Engineer: What is the target, and where does the binder sit?

Analyst: It is an MxaD family protein from Actinomycetes, possibly a single domain of it. The site is a helical stretch rich in aromatic side chains and arginines, plus neighbouring loops and strands. All structures and binding effects here come from computation, not from laboratory measurement.

Engineer: The target sequence is: MSGTQSYDVTAESSAPPAAVWALLLDARSWPVWSRVGSLEVAASQGLSADGRDEVGAVRAFRTGKTVTKERITALDPERRFAYEGVDVPVMLDYQASVDLCETPGGGTRIRWHGTYRVGKGSAWIFRWYLRRFMRDMATGLAGHAGGPVRRP

The starting binder, a nanobody, is: QVQLVESGGGLVQAGGSLRLSCAASGRTDSSYLMAWFRQAPGKEREFVAAVDWEGNTYYADSVKGRFTISRDNAKNTVFLQMNSLKPEDTAVYYCAAHDFSNAQGFDDYKVYWGQGTQVTVSS

Predicted starting complex, target first:
Amino acid sequence: MSGTQSYDVTAESSAPPAAVWALLLDARSWPVWSRVGSLEVAASQGLSADGRDEVGAVRAFRTGKTVTKERITALDPERRFAYEGVDVPVMLDYQASVDLCETPGGGTRIRWHGTYRVGKGSAWIFRWYLRRFMRDMATGLAGHAGGPVRRP
Amino acid sequence: QVQLVESGGGLVQAGGSLRLSCAASGRTDSSYLMAWFRQAPGKEREFVAAVDWEGNTYYADSVKGRFTISRDNAKNTVFLQMNSLKPEDTAVYYCAAHDFSNAQGFDDYKVYWGQGTQVTVSS
């Protein structure tokens, strides 16, 4: 069993923290701005109808052939969105946090970081892949929040 | 399509050094993870080192501190500097390109392999 691995990526949005936060809470928006391909509603649990998911909600996202399930574990409004893997192929003990901080110009600095474990044989290429994937997630969130608002 | 050609292998005494080169034909970009693998007789091919477009590096524990991977994006070439060589480093060394350009998920990349170059370290 490999030791704990991590990623820690940042992006900056011109949008205020409230706009970025609204996108994080809205599971249906994630395929629009991020690397995930679709929200698998039938495999999800506890999603809000109004795009304001709460702690305990389980979101199932499909990316390529892979479906991952992630549970919201903590919400500090406009500051921290935390979640954990429930059923995440490839990764064990996945925990993550999206931290928001207002910039001097009224925008948002996004820090997306997490910890996980993988099997020894896959660690090197998966670590590279996941860092890139999460960088794209953070930049997609930042860019989308800063542009025209898209409603699900 | 990427074609990979390795060079720089040879016979060297233990404690010596060699520098391997991998020239890539065809374009590579930030979606490619370039790597060296090696295969000793009777053994499975094993990971040695990798480098991404931005120069971030990854190493197998057995070579850390002794081997250095680097790349020259302008020449589309990847290098492996091998210092403090040991007899157990004897293997055919292969360059690999892991192409994520069209990958939807982690396991959806393509791999291109070179023909390999022999490294022999005598005691």

Numbering runs sequentially along each chain, not by an antibody scheme. What happens when the nanobody's leucine 33 goes to phenylalanine in CDR1, and glycine 105 to leucine in CDR3?

Analyst: Predicted affinity decreases sharply. Leu33 lies against target Trp124, Ile125 and Trp128, while Gly105 grazes target Thr63 and Tyr129. The variant has no reliable placement. Both mutations add bulk, so crowding is plausible at either position.

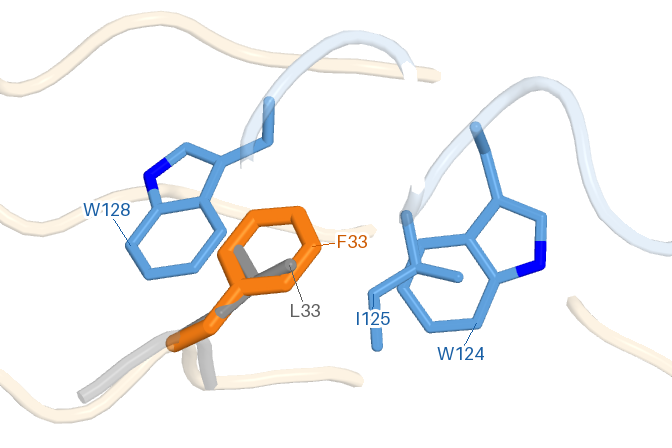
Leucine 33 to phenylalanine, overlaid on the earlier pose, with the old side chain gray, the new one orange and target Trp124, Ile125 and Trp128 blue. Throughout, dashed lines are the polar contacts of just the one model drawn; the text goes by what most predictions agree on, which may be fewer bonds.

Engineer: What about leucine 33 to valine, tyrosine 58 to asparagine, phenylalanine 100 to serine and tyrosine 109 to aspartate?

Analyst: That design scores far below the start. All the original side chains touch the target helix, CDR3's Phe100 reaching Ile125, Trp128 and Tyr129. The replacements are smaller and mostly polar, and no dependable pose emerges, probably because so much hydrophobic surface goes.

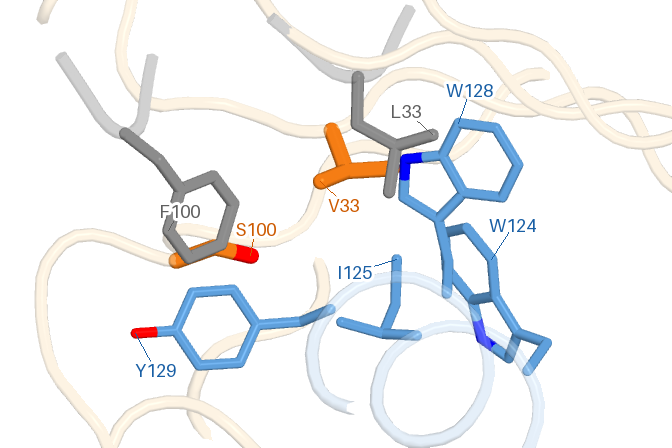
Leucine 33 to valine and phenylalanine 100 to serine, with target Trp124, Ile125, Trp128 and Tyr129.

Engineer: And serine 30 to methionine in CDR1, with aspartate 52 to proline in CDR2?

Analyst: The calculation strongly disfavors it. Ser30 has no lasting contact, but Asp52 touches and hydrogen-bonds to target Trp128. Proline cannot make that side-chain bond and may distort the loop, though with the pose uncertain this is only an inference.

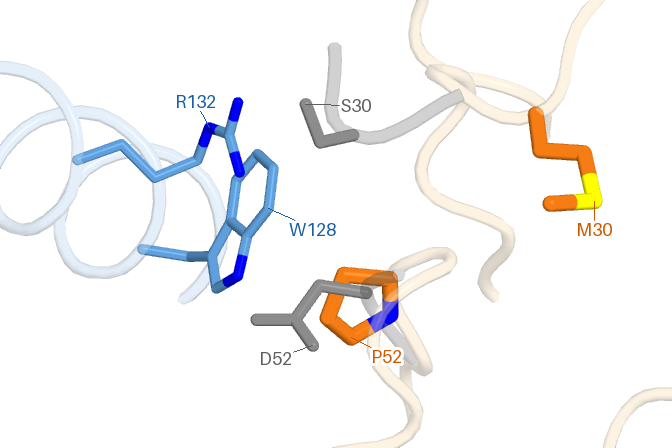
Aspartate 52 to proline and serine 30 to methionine, with target Trp128 and Arg132.

Engineer: How do serine 31 to glycine and aspartate 107 to tyrosine fare?

Analyst: They outperform the start in silico, making this design the running best. Position 31 has no steady contact before or after. In CDR3, Asp107 has none either, whereas Tyr107 rests on target Thr66, Pro89 and Val90. A ring suits that largely nonpolar patch, although the glycine may also contribute.

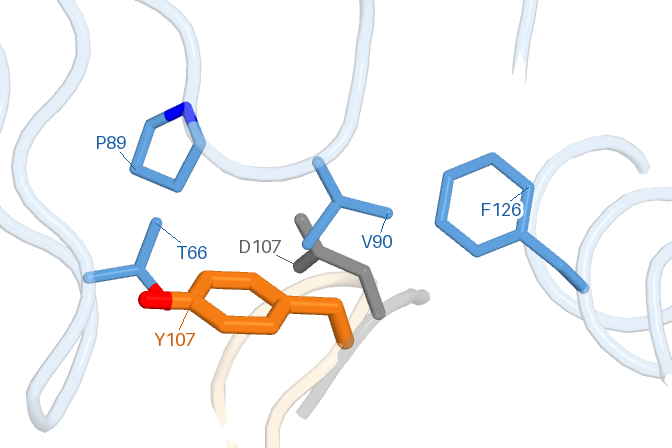
Aspartate 107 to tyrosine, the old binder overlaid on the new pose, with target Thr66, Pro89 and Val90.

Engineer: On that design, what about serine 30 to aspartate, leucine 33 to methionine, histidine 98 to phenylalanine and glycine 105 to aspartate?

Analyst: Predicted affinity increases, and all four carry forward. Asp30 gains a salt bridge and a backbone hydrogen bond with target Arg132. Met33 touches target Trp124 as well as Trp128, and CDR3's Phe98 keeps histidine's contact with target Ile125, using a greasier ring. Asp105 hydrogen-bonds to target Thr66 and the backbone of Lys65 and Thr66, which glycine only approaches.

The pose shifts too. The nanobody's Ala103 gains a backbone hydrogen bond to target Arg35, while its Trp53, Tyr58 and Tyr109 lose helix contacts. No single mutation can take the credit.

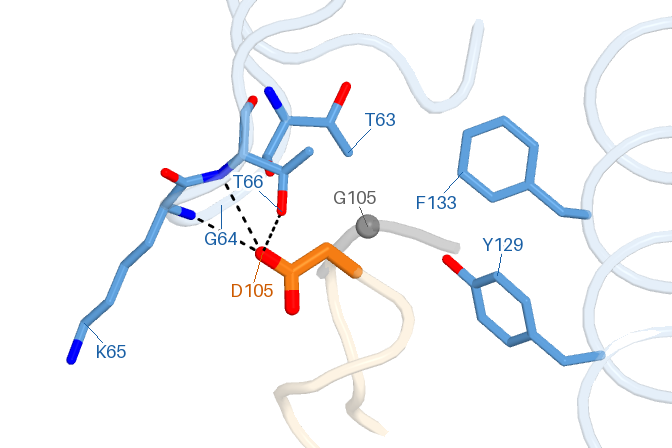
Glycine 105 to aspartate, with target Thr63, Gly64, Lys65 and Thr66.

Engineer: What do methionine 33 to phenylalanine and phenylalanine 100 to tryptophan do?

Analyst: The modelled interface deteriorates badly. Both larger rings keep their predecessors' partners on the helix, but Phe98 loses target Ile125 and Tyr107 loses target Val90. The extra bulk may push neighbouring side chains off the target.

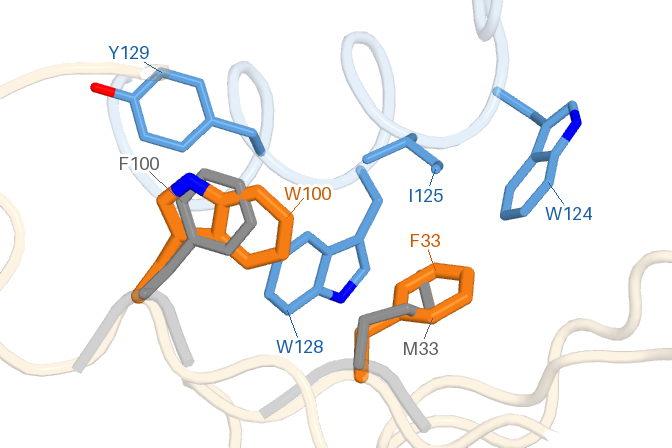
Phenylalanine 100 to tryptophan and methionine 33 to phenylalanine, with target Trp124, Ile125, Trp128 and Tyr129.

Engineer: And phenylalanine 98 to serine alone?

Analyst: It scores far below the running best. Phe98 covers target Ile125, whereas serine only brushes Trp124. The pose moves, and although framework Phe37 gains target Trp124, Asp30 and Ala103 lose their bonds to the target's arginines. The ring seems to help seat the whole binder.

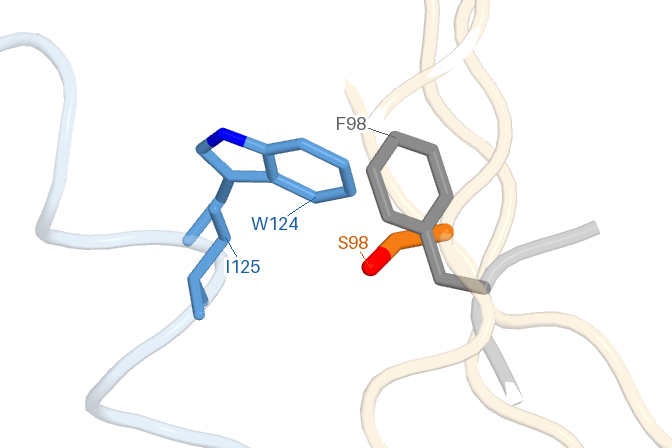
Phenylalanine 98 to serine, with target Trp124 and Ile125.

Engineer: How about aspartate 30 to phenylalanine, tyrosine 58 to aspartate, phenylalanine 98 to tryptophan and phenylalanine 100 to tyrosine?

Analyst: This design underperforms heavily in silico. Asp58 trades contact with target Trp124 for a salt bridge to Arg127, and Trp98 touches target Trp124 and Ile125. But Phe30 loses the bonds to target Arg132, and Tyr100 leaves Ile125, Trp128 and Tyr129, merely skimming Arg132. Those losses apparently outweigh the gains.

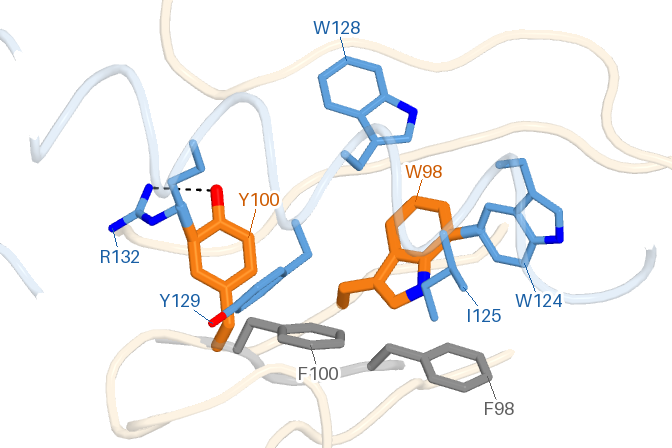
Phenylalanine 100 to tyrosine and phenylalanine 98 to tryptophan, with target Trp124, Ile125, Trp128, Tyr129 and Arg132.

Engineer: What does phenylalanine 100 to tyrosine do by itself?

Analyst: The modelled interface improves, giving a new running best. Tyr100 keeps target Ile125, Trp128 and Tyr129, and the nanobody's Ala35 and Phe37 gain contact with target Trp124. The hydroxyl shows no hydrogen bond, so subtly better seating may explain it. The previous design's decline evidently depends on the accompanying mutations.

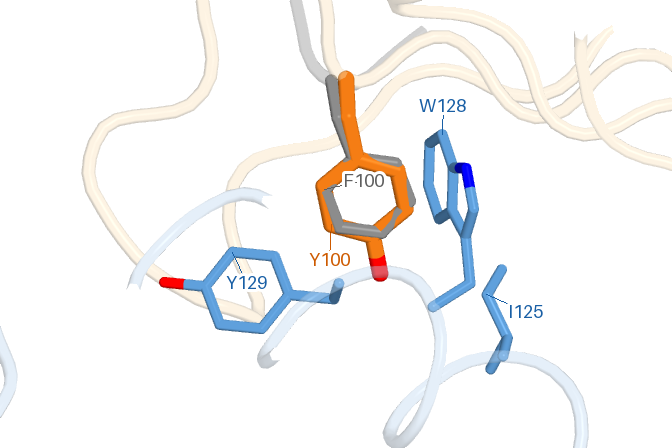
Phenylalanine 100 to tyrosine, with target Ile125, Trp128 and Tyr129.

Engineer: What about aspartate 30 to phenylalanine, tyrosine 32 to phenylalanine, methionine 33 to tryptophan and tyrosine 100 to isoleucine?

Analyst: Predicted affinity decreases steeply, and the binder cannot be placed with confidence. Tyr32 only skims target Trp128. The likelier costs are losing the charge that pairs with target Arg132, crowding Trp124 and Trp128 with another tryptophan, and removing the ring at 100.

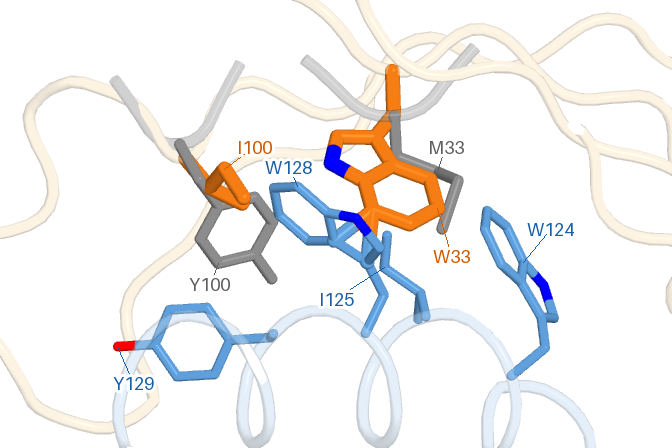
Methionine 33 to tryptophan and tyrosine 100 to isoleucine, with target Trp124, Ile125, Trp128 and Tyr129.

Engineer: And aspartate 105 to tyrosine with phenylalanine 106 to tyrosine?

Analyst: The pair is strongly disfavored by the calculation, with no trustworthy pose. Tyrosine probably cannot reproduce Asp105's hydrogen bonds to target Lys65 and Thr66. Phe106 nestles among target Ile125, Phe126 and Tyr129, with a backbone hydrogen bond to Tyr129, and a hydroxyl may fit poorly there.

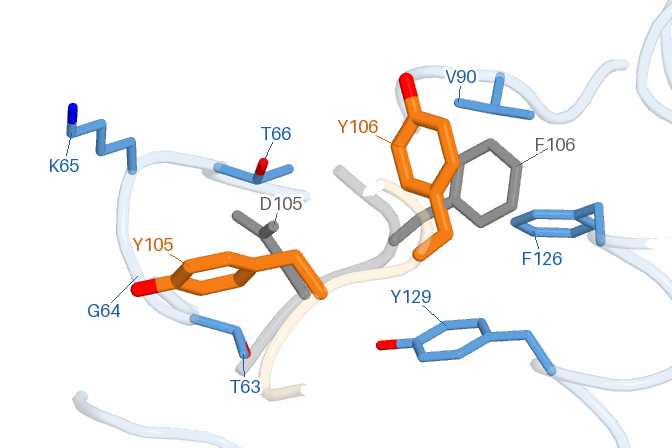
Phenylalanine 106 to tyrosine and aspartate 105 to tyrosine, with target Lys65, Thr66, Phe126 and Tyr129.

Engineer: How does aspartate 30 to glutamate compare?

Analyst: It scores about level with the running best, so aspartate stays. The longer Glu30 keeps the backbone hydrogen bond to target Arg132 but not the salt bridge, suggesting that the bridge itself adds little.

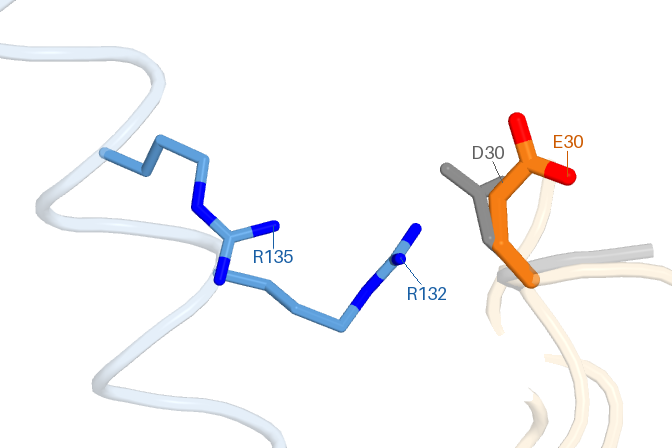
Aspartate 30 to glutamate, with target Arg132 and Arg135.

Engineer: And alanine 50 to glycine, in CDR2?

Analyst: Predicted affinity is essentially unchanged, and alanine is kept. Without the methyl group, contact with target Trp124 becomes faint, and Asp30 loses its salt bridge. Meanwhile Met33 reaches target Ile125, Phe106 reaches target Ser122, and Glu54 pairs with target Arg135. The changes seem to cancel.

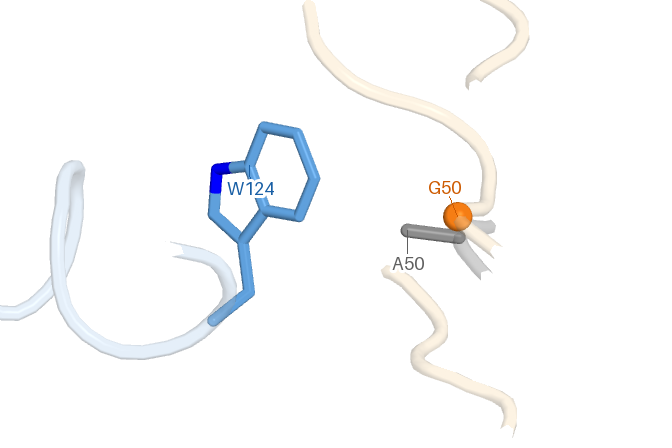
Alanine 50 to glycine, with target Trp124.

Engineer: Within CDR3, what about tyrosine 100 to phenylalanine, alanine 103 to glutamine, aspartate 105 to tyrosine and phenylalanine 106 to valine?

Analyst: The design falls far below the running best in silico. Phe100 loses target Tyr129, and Gln103 swaps the bond to target Arg35 for contact with Trp128 and Tyr129. Tyr105 touches target Thr66 without hydrogen bonding, while Val106 keeps its neighbours but loses its backbone bond. The nanobody's Trp53 and Glu54 engage target Arg132 in place of Asp30. New contacts apparently cannot replace the lost hydrogen bonds.

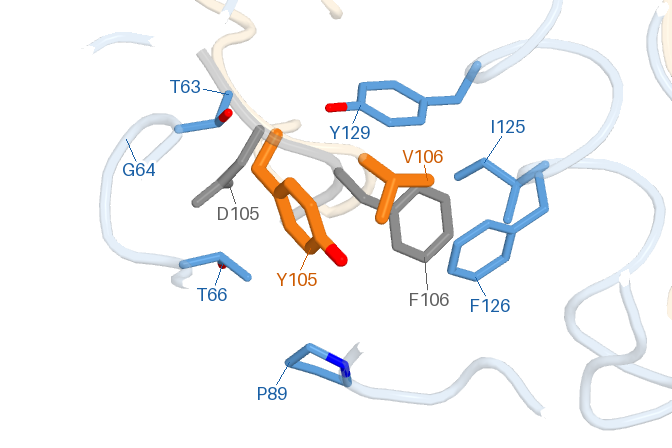
Phenylalanine 106 to valine and aspartate 105 to tyrosine, with target Thr66, Ile125, Phe126 and Tyr129.

Engineer: What follows from tyrosine 32 to isoleucine, methionine 33 to isoleucine, tyrosine 100 to phenylalanine and glutamine 104 to tyrosine?

Analyst: The modelled interface deteriorates greatly. Each position keeps its partners, including target Gly64 for residue 104. Tyr58 gains target Trp128, and Ala103 loses its bond to target Arg35. The contacts don't explain so large a drop.

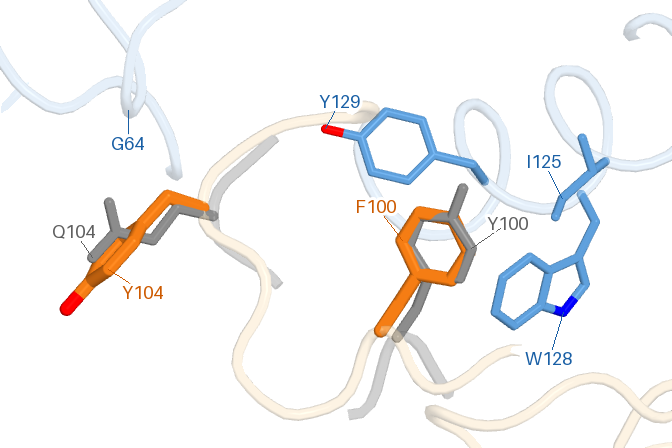
Tyrosine 100 to phenylalanine and glutamine 104 to tyrosine, with target Gly64, Ile125, Trp128 and Tyr129.

Engineer: And tyrosine 32 to arginine with aspartate 105 to histidine?

Analyst: The calculation disfavors it by a wide margin, and the pose is unresolved. Histidine removes the carboxylate suited to the backbone of target Lys65 and Thr66, while Arg32 brings positive charge near an arginine-rich helix. Either could be responsible.

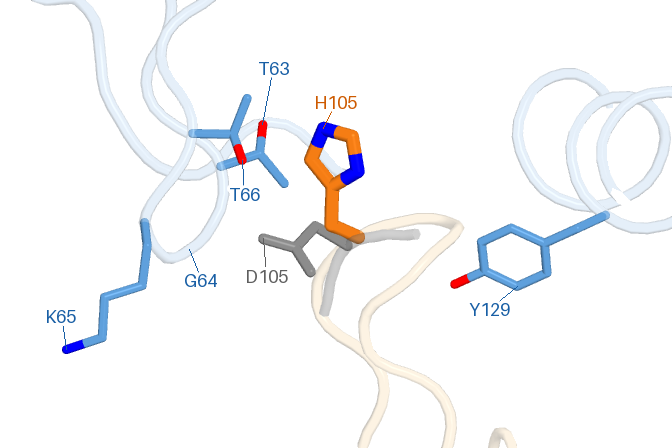
Aspartate 105 to histidine, with target Thr63, Gly64, Lys65 and Thr66.

Engineer: How about glycine 31 to glutamate, alanine 35 to glycine, tyrosine 100 to phenylalanine and phenylalanine 106 to leucine?

Analyst: It underperforms severely in silico. Glu31 loses glycine's light contact with target Trp128 and Arg132, Gly35 loses target Trp124, and Phe100 loses target Tyr129. Leu106 stays against the helix without the backbone bond. Trp53 and Glu54 gain helix contacts, but Asp30 and Tyr58 lose theirs, suggesting a looser grip overall.

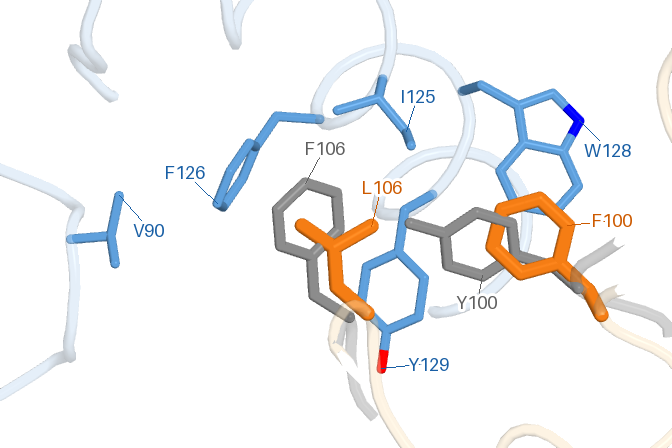
Phenylalanine 106 to leucine and tyrosine 100 to phenylalanine, with target Ile125, Phe126, Trp128 and Tyr129.

Engineer: What does alanine 35 to phenylalanine do?

Analyst: Predicted affinity decreases substantially. Ala35 touches target Trp124, but Phe35 meets Ile125 instead and the pose shifts. Tyr100 gains a hydrogen bond to target Arg35, while Asp30 loses target Arg132 and Asp52 loses target Trp128. The ring probably takes space that Trp124 needs.

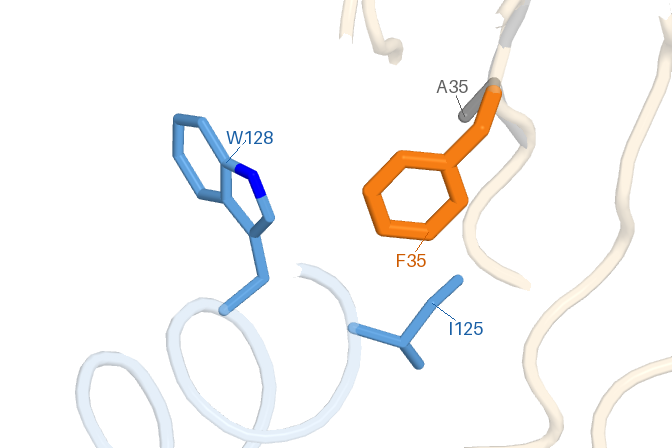
Alanine 35 to phenylalanine, the old binder overlaid on the new pose, with target Ile125 and Trp128.

Engineer: Which design is best overall?

Analyst: The one carrying Asp30, Gly31, Met33, Phe98, Tyr100, Asp105 and Tyr107. It scores far above the start, with a confidently predicted interface. Its sequence is: QVQLVESGGGLVQAGGSLRLSCAASGRTDDGYMMAWFRQAPGKEREFVAAVDWEGNTYYADSVKGRFTISRDNAKNTVFLQMNSLKPEDTAVYYCAAFDYSNAQDFYDYKVYWGQGTQVTVSS

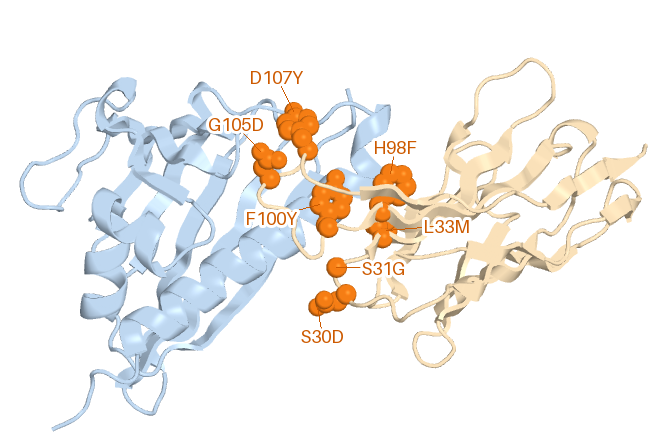
The whole final complex, target pale blue and binder pale orange, with side chains that differ from the start as orange spheres.

Engineer: So what does this target want from a binder?

Analyst: The predictions favor a hydrophobic cradle for the target's Trp124, Ile125, Trp128 and Tyr129. On the nanobody, that means flexible Met33, small residues at 35 and 50, framework Phe37 and Phe47, and rings at 98, 100 and 106, with tyrosine preferred at 100. Around this core, they favor Asp105 hydrogen-bonding to target Lys65 and Thr66, an acidic residue at 30 beside target Arg132, and Tyr107 against target Val90.

They disfavor a ring at 35 and serine at 98. Designs with aromatics at 33, bulky residues at 105 or replacements for Phe106 also score poorly, though those mutations only appear alongside others.